The target is tetratricopeptide repeat protein 1 from Baetidae, possibly just one domain of it: MDSFTEAESSRKAGMGEEETKKEEDSYESGEEGEGAAGVSEEEAPKEEEPSGQDDSEWSQQHREEVHLEVLQIKEEANKQFKEGLWEDAAAGYGRGLQLCPRSMAKDLAILHANRAAALLKVALVDEAIKDCDKAVKLDPKYVRALARRAGAYETKEKLDEALEDWKQVLEIDPDHREARAAVHRLPGEINERNEKLKSEMIDKLKGLGDMILRPFNLSTNNFKLTPNEAGGYSVQFEK

The starting design is an 81-residue minibinder: QQERYAKEMLRRYEEIERTAKEALEKYEERRRRRRDGGDEEEEEEDRREYMRGIERFFGMVEELVEFFDEAEAERREEQRR

A model of the two together, with the target as the first chain:
């Protein structure tokens, strides 16, 4: 039983420092575990291929043999993750993803989510989001993958996307503590960011206005932005 | 979503900046070419044209502020669900 991770709460700061592994093992499907590596493939074709091997013509015996090998790889990667060997764990999950029968969507989703967890430990946030995307596509109600993607989105300052994923977590697990905290907190942070963007935009527009008014010895101080009844602003000359 | 909103704001700002700079450059170039003793009627026409550019600038500013406020109102309504 691997009681890893779920603890990994949101990390506003992506650079996880020393981090104790959460206790609490999560739902664990199958052989739980978490995992590792692979980073963006060794080479980077522009096209993404589906994870796993095409097993549409495999015998059942062969599929079972490969599946057993994948489970062994996952178990070893889980051990490496518990030992703090994040890159090794990510590589192990990547090997599992290469071998796993494509028809085994649940196992593939777990391998992707586990690799995302390892990638987050080493601050490879964009790659972790890609793995979470694949895990959620394979299992749309996979709470851990959704929560990991939401935290990774927060690290990237993509707060709207994070809020959407946290809301989806609460639809599936209403008692999820981190999701409840985030859904309560993020709307205010988004409002604050947007007010800051508006203020910065207005400052830049004042600079442009000063530029074009200078030939007449005027400045934007002669003009006032006032709220109008539609909730927007109007520009009025004050002289 | 957030990214698209920010991109549209930036695009509109850049359009405002471009048109304002073009109007100013055109006006100053014409003033430089006119030298002392220039035609007073021509100078006043250039000034009027520049004033129309300034009016356009403020109109574009109002449109940008309205865009922001409308998008924000929609976002806040979505959050209430």
């Amino acid at each position: 039983m691997d009681s890893f991770t779920e603890a990994e709460s949101s990390r506003k700061a992506g650079m996880g420092e020393e981090e104790t592994k959460k206790e609490e093992d999560s739902y664990e499907s199958g052989e739980e575990g978490e995992g590792a590596a692979g980073v963006s493939e060794e080479e980077a074709p522009k096209e993404e291929e589906p994870s796993g091997q095409d097993d549409s013509e495999w015998s059942q015996q062969h599929r079972e043999e490969v599946h057993l090998e994948v489970l062994q790889i996952k178990e070893e990667a889980n051990k490496q993750f518990k030992e703090g060997l994040w890159e090794d764990a990510a590589a192990g999950y990547g090997r599992g993803l290469q071998l796993c029968p494509r028809s085994m969507a649940k196992d593939l989703a777990i391998l992707h989510a586990n690799r995302a967890a390892a990638l987050l430990k080493v601050a490879l946030v964009d790659e972790a989001i890609k793995d979470c995307d694949k895990a959620v596509k394979l299992d749309p109600k996979y709470v851990r993958a959704l929560a990991r993607r939401a935290g990774a989105y927060e690290t990237k300052e993509k707060l709207d996307e994070a809020l959407e994923d946290w809301k989806q977590v609460l639809e599936i697990d209403p008692d999820h503590r981190e999701a409840r905290a985030a859904v309560h907190r993020l709307p205010g942070e988004i409002n604050e960011r947007n007010e800051k963007l508006k203020s910065e935009m207005i400052d830049k527009l004042k600079g442009l206005g000063d530029m074009i008014l200078r030939p007449f010895n005027l400045s934007t101080n002669n003009f006032k932005l006032t709220p109008n009844e539609a909730g927007g602003y109007s520009v009025q000359f004050e002289k | 979503q957030q990214e698209r909103y920010a991109k549209e704001m930036l695009r509109r700002y850049e359009e405002i900046e471009r048109t304002a700079k073009e109007a100013l450059e055109k006006y100053e170039e014409r003033r430089r070419r006119r030298r002392d003793g220039g035609d007073e009627e021509e100078e006043e026409e250039d000034r009027r044209e520049y004033m129309r550019g300034i009016e356009r600038f403020f109109g574009m500013v109002e449109e940008l502020v309205e865009f922001f406020d409308e998008a924000e109102a929609e976002r806040r309504e979505e959050q209430r669900r």

The site centres on a helical stretch of the target that runs from polar Asn191, Asn194, Glu195 and Lys198 into hydrophobic Met201, Leu205, Leu208 and Ile212. A loop carrying Phe216 and a strand carrying Tyr233 and Val235 extend this surface, which the binder meets with two helices. All structures and binding effects here are computed, not measured.

Each trial mutates the template, meaning the best binder so far. Any residue numbered above 81 belongs to the target.

## Trial 1

Q: Is predicted binding better after Ile16→Asn, Tyr50→Phe and Phe58→Asp?

A: No, it is far worse. In the template, Ile16 touches target Leu205, Phe58 touches Phe223 and Val235, and Tyr50 hydrogen-bonds to the Ile212 backbone. The variant has no reliable pose, plausibly because it puts polar groups against hydrophobic surfaces and removes the tyrosine hydroxyl.

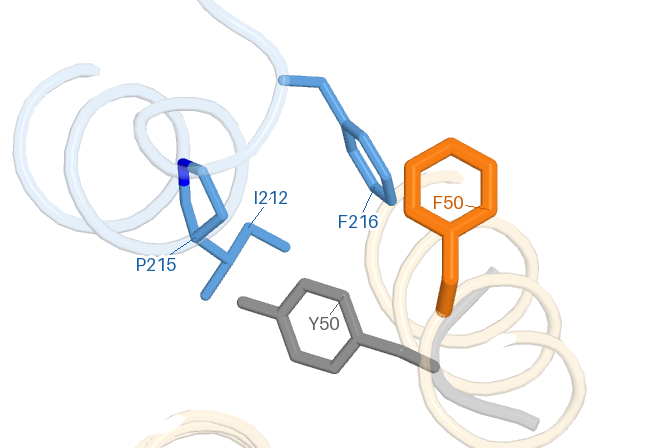
Tyr50→Phe overlaid on the template's pose, with the old side chain gray, the new one orange, and target Ile212, Pro215 and Phe216 blue. Only one of the repeated predictions is pictured each time, with dashes for its possible hydrogen bonds; the text follows the consensus of the predictions, so the two can differ.

## Trial 2

Q: Will Glu3→Arg, Ala20→Val and Asp69→Glu let the binder engage the target more strongly?

A: No, about as strongly in the prediction, so the template stays. Val20 fits more closely against target Met211 and Ile212, but neighbouring Lys21 loses Met211, perhaps offsetting the gain. Glu69 preserves the salt bridge to Lys198, and position 3 makes no steady contact either way.

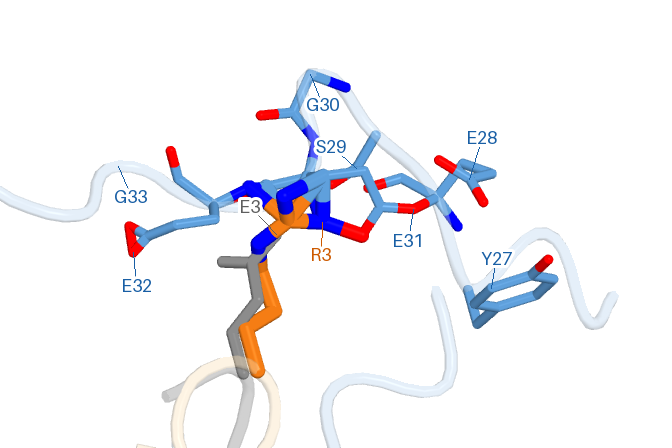
Glu3→Arg, with target residues Tyr27 through Gly33.

## Trial 3

Q: What happens to binding with Phe58→Leu, Leu64→Gln and Arg75→Leu?

A: It is predicted to get much weaker. The binder cannot be placed with confidence, so only the old contacts offer clues. Leucine may underfill the space by target Phe223 and Val235, glutamine brings polarity to Met201, and Leu75 cannot reproduce arginine's hydrogen bond to Asn191.

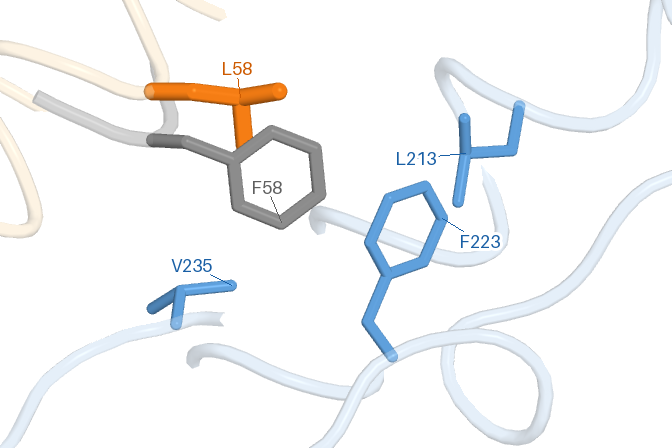
Phe58→Leu overlaid on the template's pose, beside target Leu213, Phe223 and Val235.

## Trial 4

Q: Phe58→Leu, Glu72→Asn and Arg75→Tyr: good idea or bad idea for binding?

A: Bad idea; predicted binding drops sharply. No dependable pose emerges. The Phe58 ring is missing again, and the other mutations replace long, charged side chains that hydrogen-bond to target Asn194 and Asn191, so any of the three could contribute.

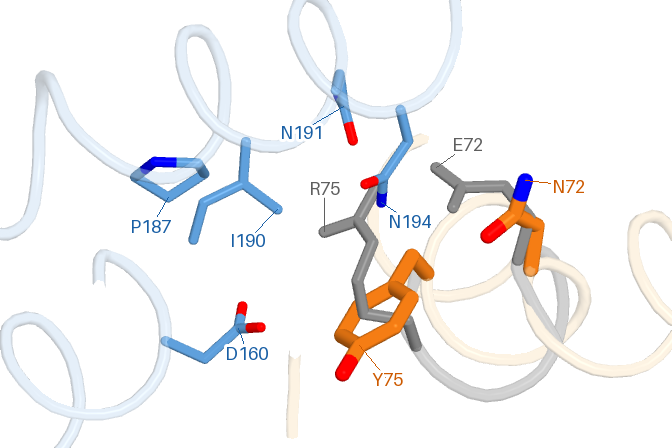
Arg75→Tyr and Glu72→Asn overlaid on the template's pose, near target Ile190, Asn191 and Asn194.

## Trial 5

Q: Where does the variant with Gln2→Asn, Leu24→His and Arg81→Gln land relative to the template?

A: On par in predicted binding, and it is not kept. The pose shifts, position 2 trades target Asp160 for Ile190, and His24 keeps Met211 but loses Pro215. Binder Asp69 also gives up its salt bridge to Lys198, while position 81 stays free. These contacts seem to tolerate some rearrangement.

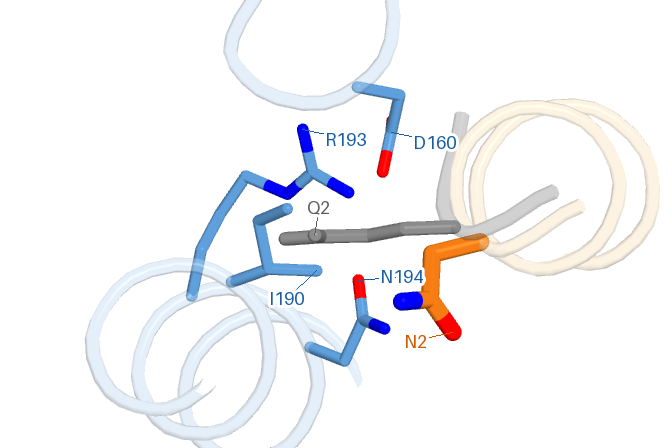
Gln2→Asn near target Asp160 and Ile190, with the old binder overlaid on the new pose.

## Trial 6

Q: Is binding better after Glu17→Asp, Phe57→Pro and Arg76→Tyr?

A: No, it is computed to be far worse. The template's Phe57 lies across target Leu208, Gly209 and Ile212, Glu17 touches Leu208, and Arg76 pairs with Glu195. The new pose is uncertain, but proline removes the ring and probably disrupts the second helix, while tyrosine cannot form the salt bridge.

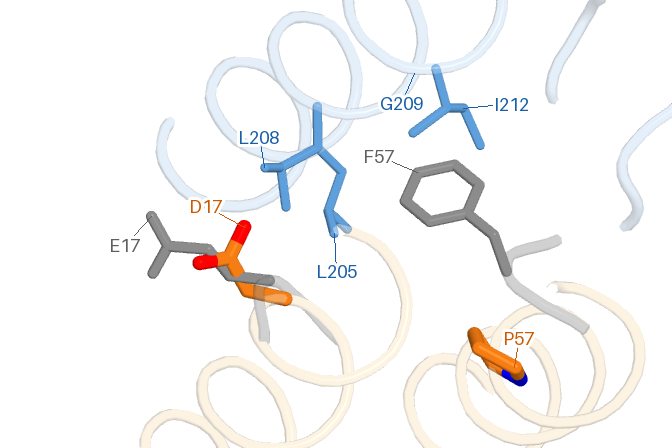
Phe57→Pro and Glu17→Asp overlaid on the template's pose, by target Leu208, Gly209 and Ile212.

## Trial 7

Q: Will Leu10→Phe, Val65→Leu and Glu66→Lys make the binder hold the target more strongly?

A: Yes, more strongly as modelled, and this becomes the template. Phe10 reaches target Leu197 and Met201, where leucine had no steady contact. Val65 touched only Tyr233, whereas the longer Leu65 adds Ile202 and Leu225, and Lys66 newly meets Gly232. Fuller hydrophobic packing is the likely benefit, though no single mutation can claim it.

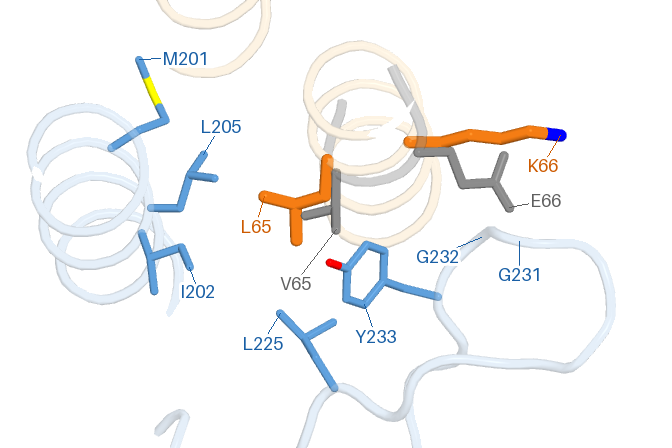
Val65→Leu and Glu66→Lys, with target Ile202, Leu225, Gly232 and Tyr233.

## Trial 8

Q: What happens to binding if we go with Phe58→Met, Glu62→Arg and Leu64→Asp?

A: It weakens greatly in the prediction. No trustworthy pose remains. Leu64 rests on target Met201 and Leu205, where a carboxylate would probably be costly to bury. The Phe58 ring also goes, and the hydrogen bond from Glu62 to the Val235 backbone is put at risk.

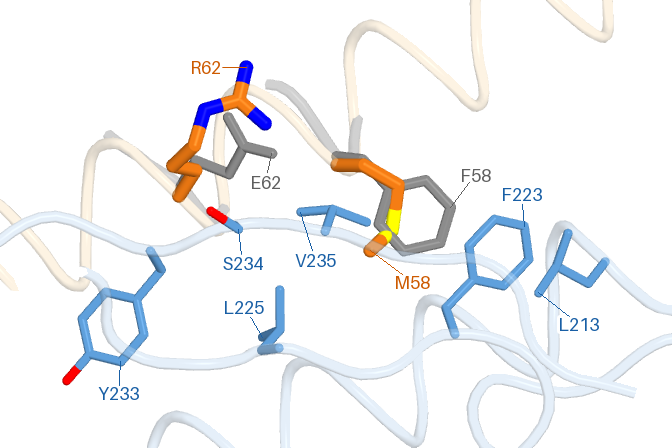
Phe58→Met and Glu62→Arg, with target Phe223, Ser234 and Val235.

## Trial 9

Q: Are Glu3→Met, Ala6→Tyr and Gln79→Asn a good idea or a bad one?

A: A good idea; predicted affinity rises, and the template takes all three. Unlike alanine, Tyr6 reaches the target, hydrogen-bonding to Arg193 and leaning on Leu197. Met3 has no steady partner, and Asn79 keeps a backbone hydrogen bond to Lys167 but loses Leu163. The tyrosine's contacts may outweigh both that loss and binder Phe10's departure from Met201.

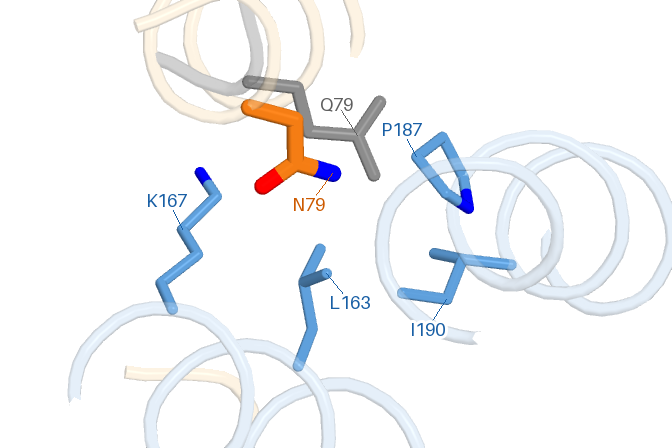
Gln79→Asn, with target Leu163, Lys167, Pro187 and Ile190.

## Trial 10

Q: Where do Tyr13→Asp, Tyr50→Asp and Arg81→Lys leave the design relative to the template?

A: Below it in predicted binding. Asp13 gains a salt bridge to target Lys204 but abandons Leu205 and Leu208. Asp50 retains only Phe216, losing Pro215 and both the packing and hydrogen bond at Ile212. Position 81 still just grazes Lys167. A new charge pair apparently cannot replace the aromatic coverage.

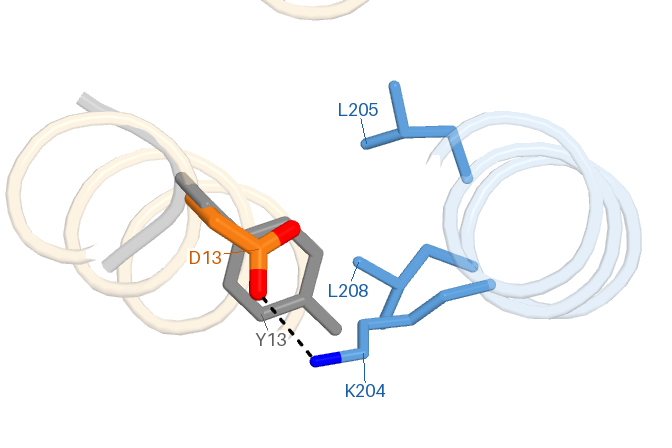
Tyr13→Asp, with target Lys204, Leu205 and Leu208.

## Trial 11

Q: Does binding get better with Ile16→Val, Ala20→Tyr and Arg75→Tyr?

A: No, it is expected to be far worse. With no credible pose, the reasons are tentative. Ala20 already brushes target Met211 and Ile212, so tyrosine may crowd a space that accepted valine in trial 2. Val16 offers Leu205 less surface, and Tyr75 may lose arginine's hydrogen bond to Asn191.

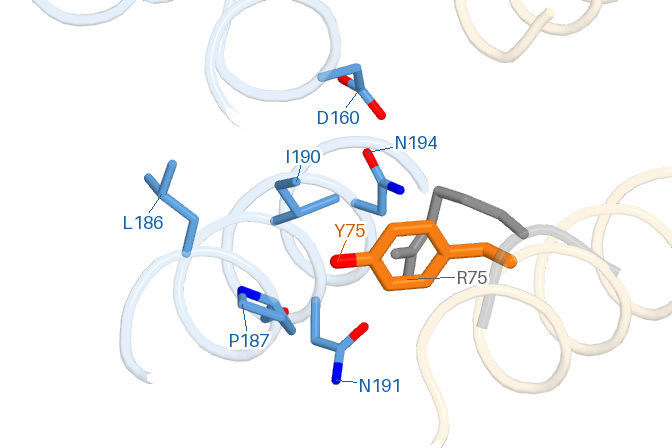
Arg75→Tyr overlaid on the template's pose, near target Ile190 and Asn191.

## Trial 12

Q: Will Phe57→Tyr, Glu62→Asp and Arg76→Asn let the binder engage more strongly?

A: No, much less strongly by prediction. Tyr57 keeps the ring's contacts and adds hydrogen bonds to the backbone of target Leu205 and Gly209. However, the shorter Asp62 loses Val235, Asn76 loses the Glu195 salt bridge, and binder Glu72 sits near that same negative charge without its hydrogen bond to Asn194. These costs seem to dominate.

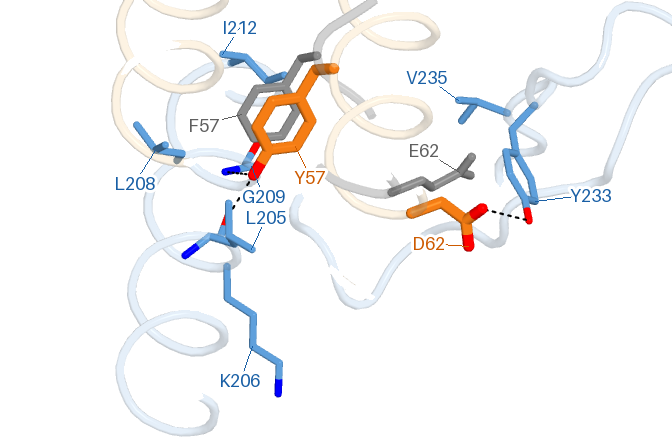
Phe57→Tyr and Glu62→Asp, with target Leu205, Gly209, Tyr233 and Val235.

## Trial 13

Q: What becomes of binding after Ile54→Leu, Phe58→Leu and Leu65→Trp?

A: Modelled binding gets far weaker. The pose is unresolved even though all three positions stay hydrophobic, which suggests that shape matters. Tryptophan may overfill the space among target Ile202, Leu225 and Tyr233, while the leucines may fit poorly where Ile54 meets Leu213 and Phe58 meets Val235.

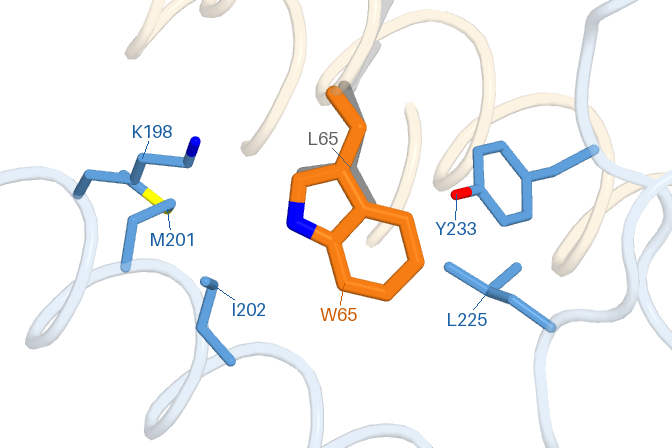
Leu65→Trp, with target Ile202, Leu225 and Tyr233.

## Trial 14

Q: Glu14→Asp, Glu25→Ala and Ala71→Gly: good or bad for binding?

A: Good; computed affinity rises, making this the new template. None of these positions steadily touches the target before or after. Elsewhere, binder Tyr6 leaves Leu197 to lie against and hydrogen-bond with Asp160. The effect may be indirect, and the contacts do not really explain it.

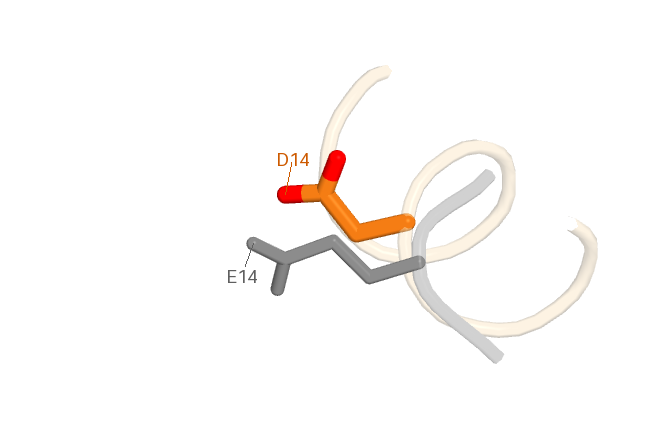
Glu14→Asp, with no target residue near enough to draw.

## Trial 15

Q: Where does the variant with Ile54→Val, Glu62→Leu and Lys66→Gly stand against the template?

A: Below it, the prediction says. The smaller Val54 keeps target Ile212 but no longer reaches Leu213 or Phe216. Leu62 touches Val235 without the backbone hydrogen bond and loses Tyr233 and Ser234, while Gly66 loses Gly232. Binder Tyr6 also leaves Asp160, so the cost may be spread widely.

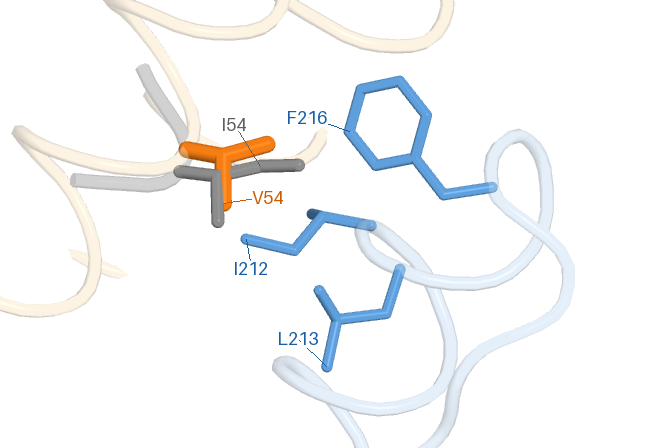
Ile54→Val, with target Ile212, Leu213 and Phe216.

## Trial 16

Q: Is binding better after Tyr6→Arg, Phe57→Leu and Leu64→Phe?

A: No, it is predicted to be much worse. Arg6 gives up hydrogen bonds to target Asp160, Arg193 and Asn194, and probably repels Arg193. Leu57 only skims Ile212, where the ring also covered Leu208 and Gly209. The pose shifts, and although Phe64 adds Leu205 to its Met201 contact, that apparently cannot compensate.

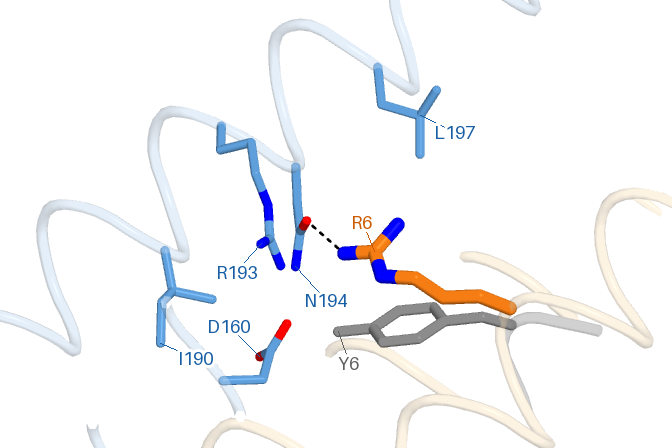
Tyr6→Arg, with target Asp160, Arg193 and Asn194.

## Trial 17

Q: Will Leu24→Lys, Ile54→Gln and Glu72→Asp give the binder a stronger grip?

A: No, the modelled grip is far weaker. Lys24 loses target Pro215. Gln54 gains a hydrogen bond to the Ile212 backbone but loses Leu213, and its amide may suit this hydrophobic patch poorly. Asp72 still bonds to Asn194 but sits near the like charge of Glu195, and binder Tyr6 loses Asp160.

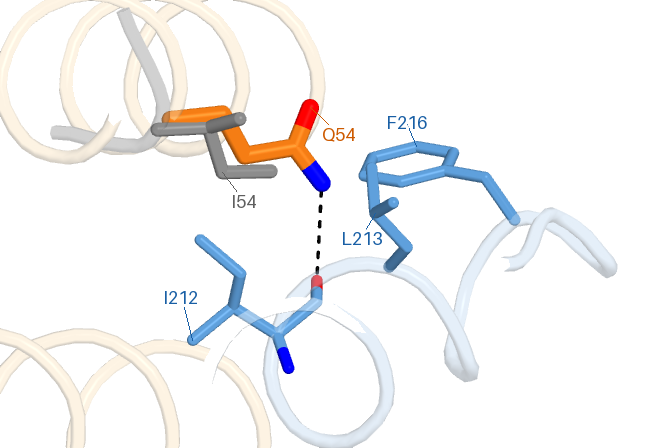
Ile54→Gln, with target Ile212, Leu213 and Phe216.

## Trial 18

Q: Where do Val61→Ile, Glu62→Asp and Asp69→Thr put the design relative to the template?

A: Far below it in predicted binding. Ile61 still touches target Leu205, but Asp62 loses hold of the strand, again suggesting that aspartate is too short. Thr69 trades the Lys198 salt bridge and Tyr233 hydrogen bond for contact with Ala230 and Gly232. The pose moves, and binder Tyr6 loses its bonds to Asp160 and Arg193.

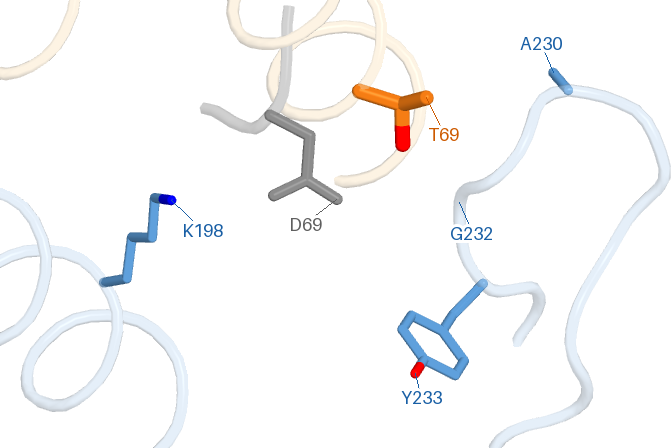
Asp69→Thr, with target Lys198, Ala230, Gly232 and Tyr233.

## The resulting design

The best design is the template from trial 14, which also carries the mutations of trials 7 and 9. It is predicted to bind far better than the start, with a confidently modelled interface.

Its sequence is: QQMRYYKEMFRRYDEIERTAKEALAKYEERRRRRRDGGDEEEEEEDRREYMRGIERFFGMVEELLKFFDEGEAERREENRR

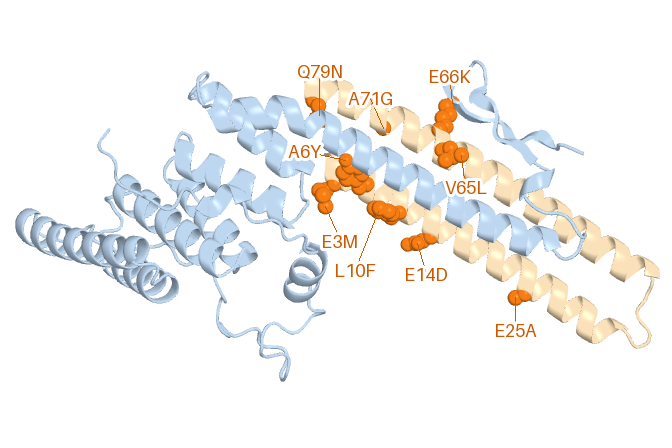
The final complex, with the target pale blue, the binder pale orange, and side chains that differ from the start as orange spheres.

## What this target wants

The predictions favor a closely fitted hydrophobic core, although mutations always come in groups here, so each position's role is inferred. Binder Tyr13, Tyr50, Ile54 and Phe57 cover the target from Leu205 to Phe216, and Leu64 covers Met201. Phe58, beside Val235, looks especially worth keeping, since every variant without it lacks a reliable pose. Phe10 and a medium-sized Leu65 extend the packing to target Leu197, Ile202 and Leu225.

Around that core, the predictions favor polar side chains of suitable reach and charge: Glu62 for the target's Val235 backbone, an acid at 69 for Lys198, Glu72 for Asn194, Arg75 for Asn191, Arg76 for Glu195, and Tyr6 for Asp160 and Arg193.

They disfavor shrinking core residues or making them charged, proline within the second helix, very bulky rings at binder positions 20 and 65, and like charges near target Arg193 or Glu195. An added hydrogen bond or salt bridge does not rescue predicted binding in the variants that give up core packing to get it.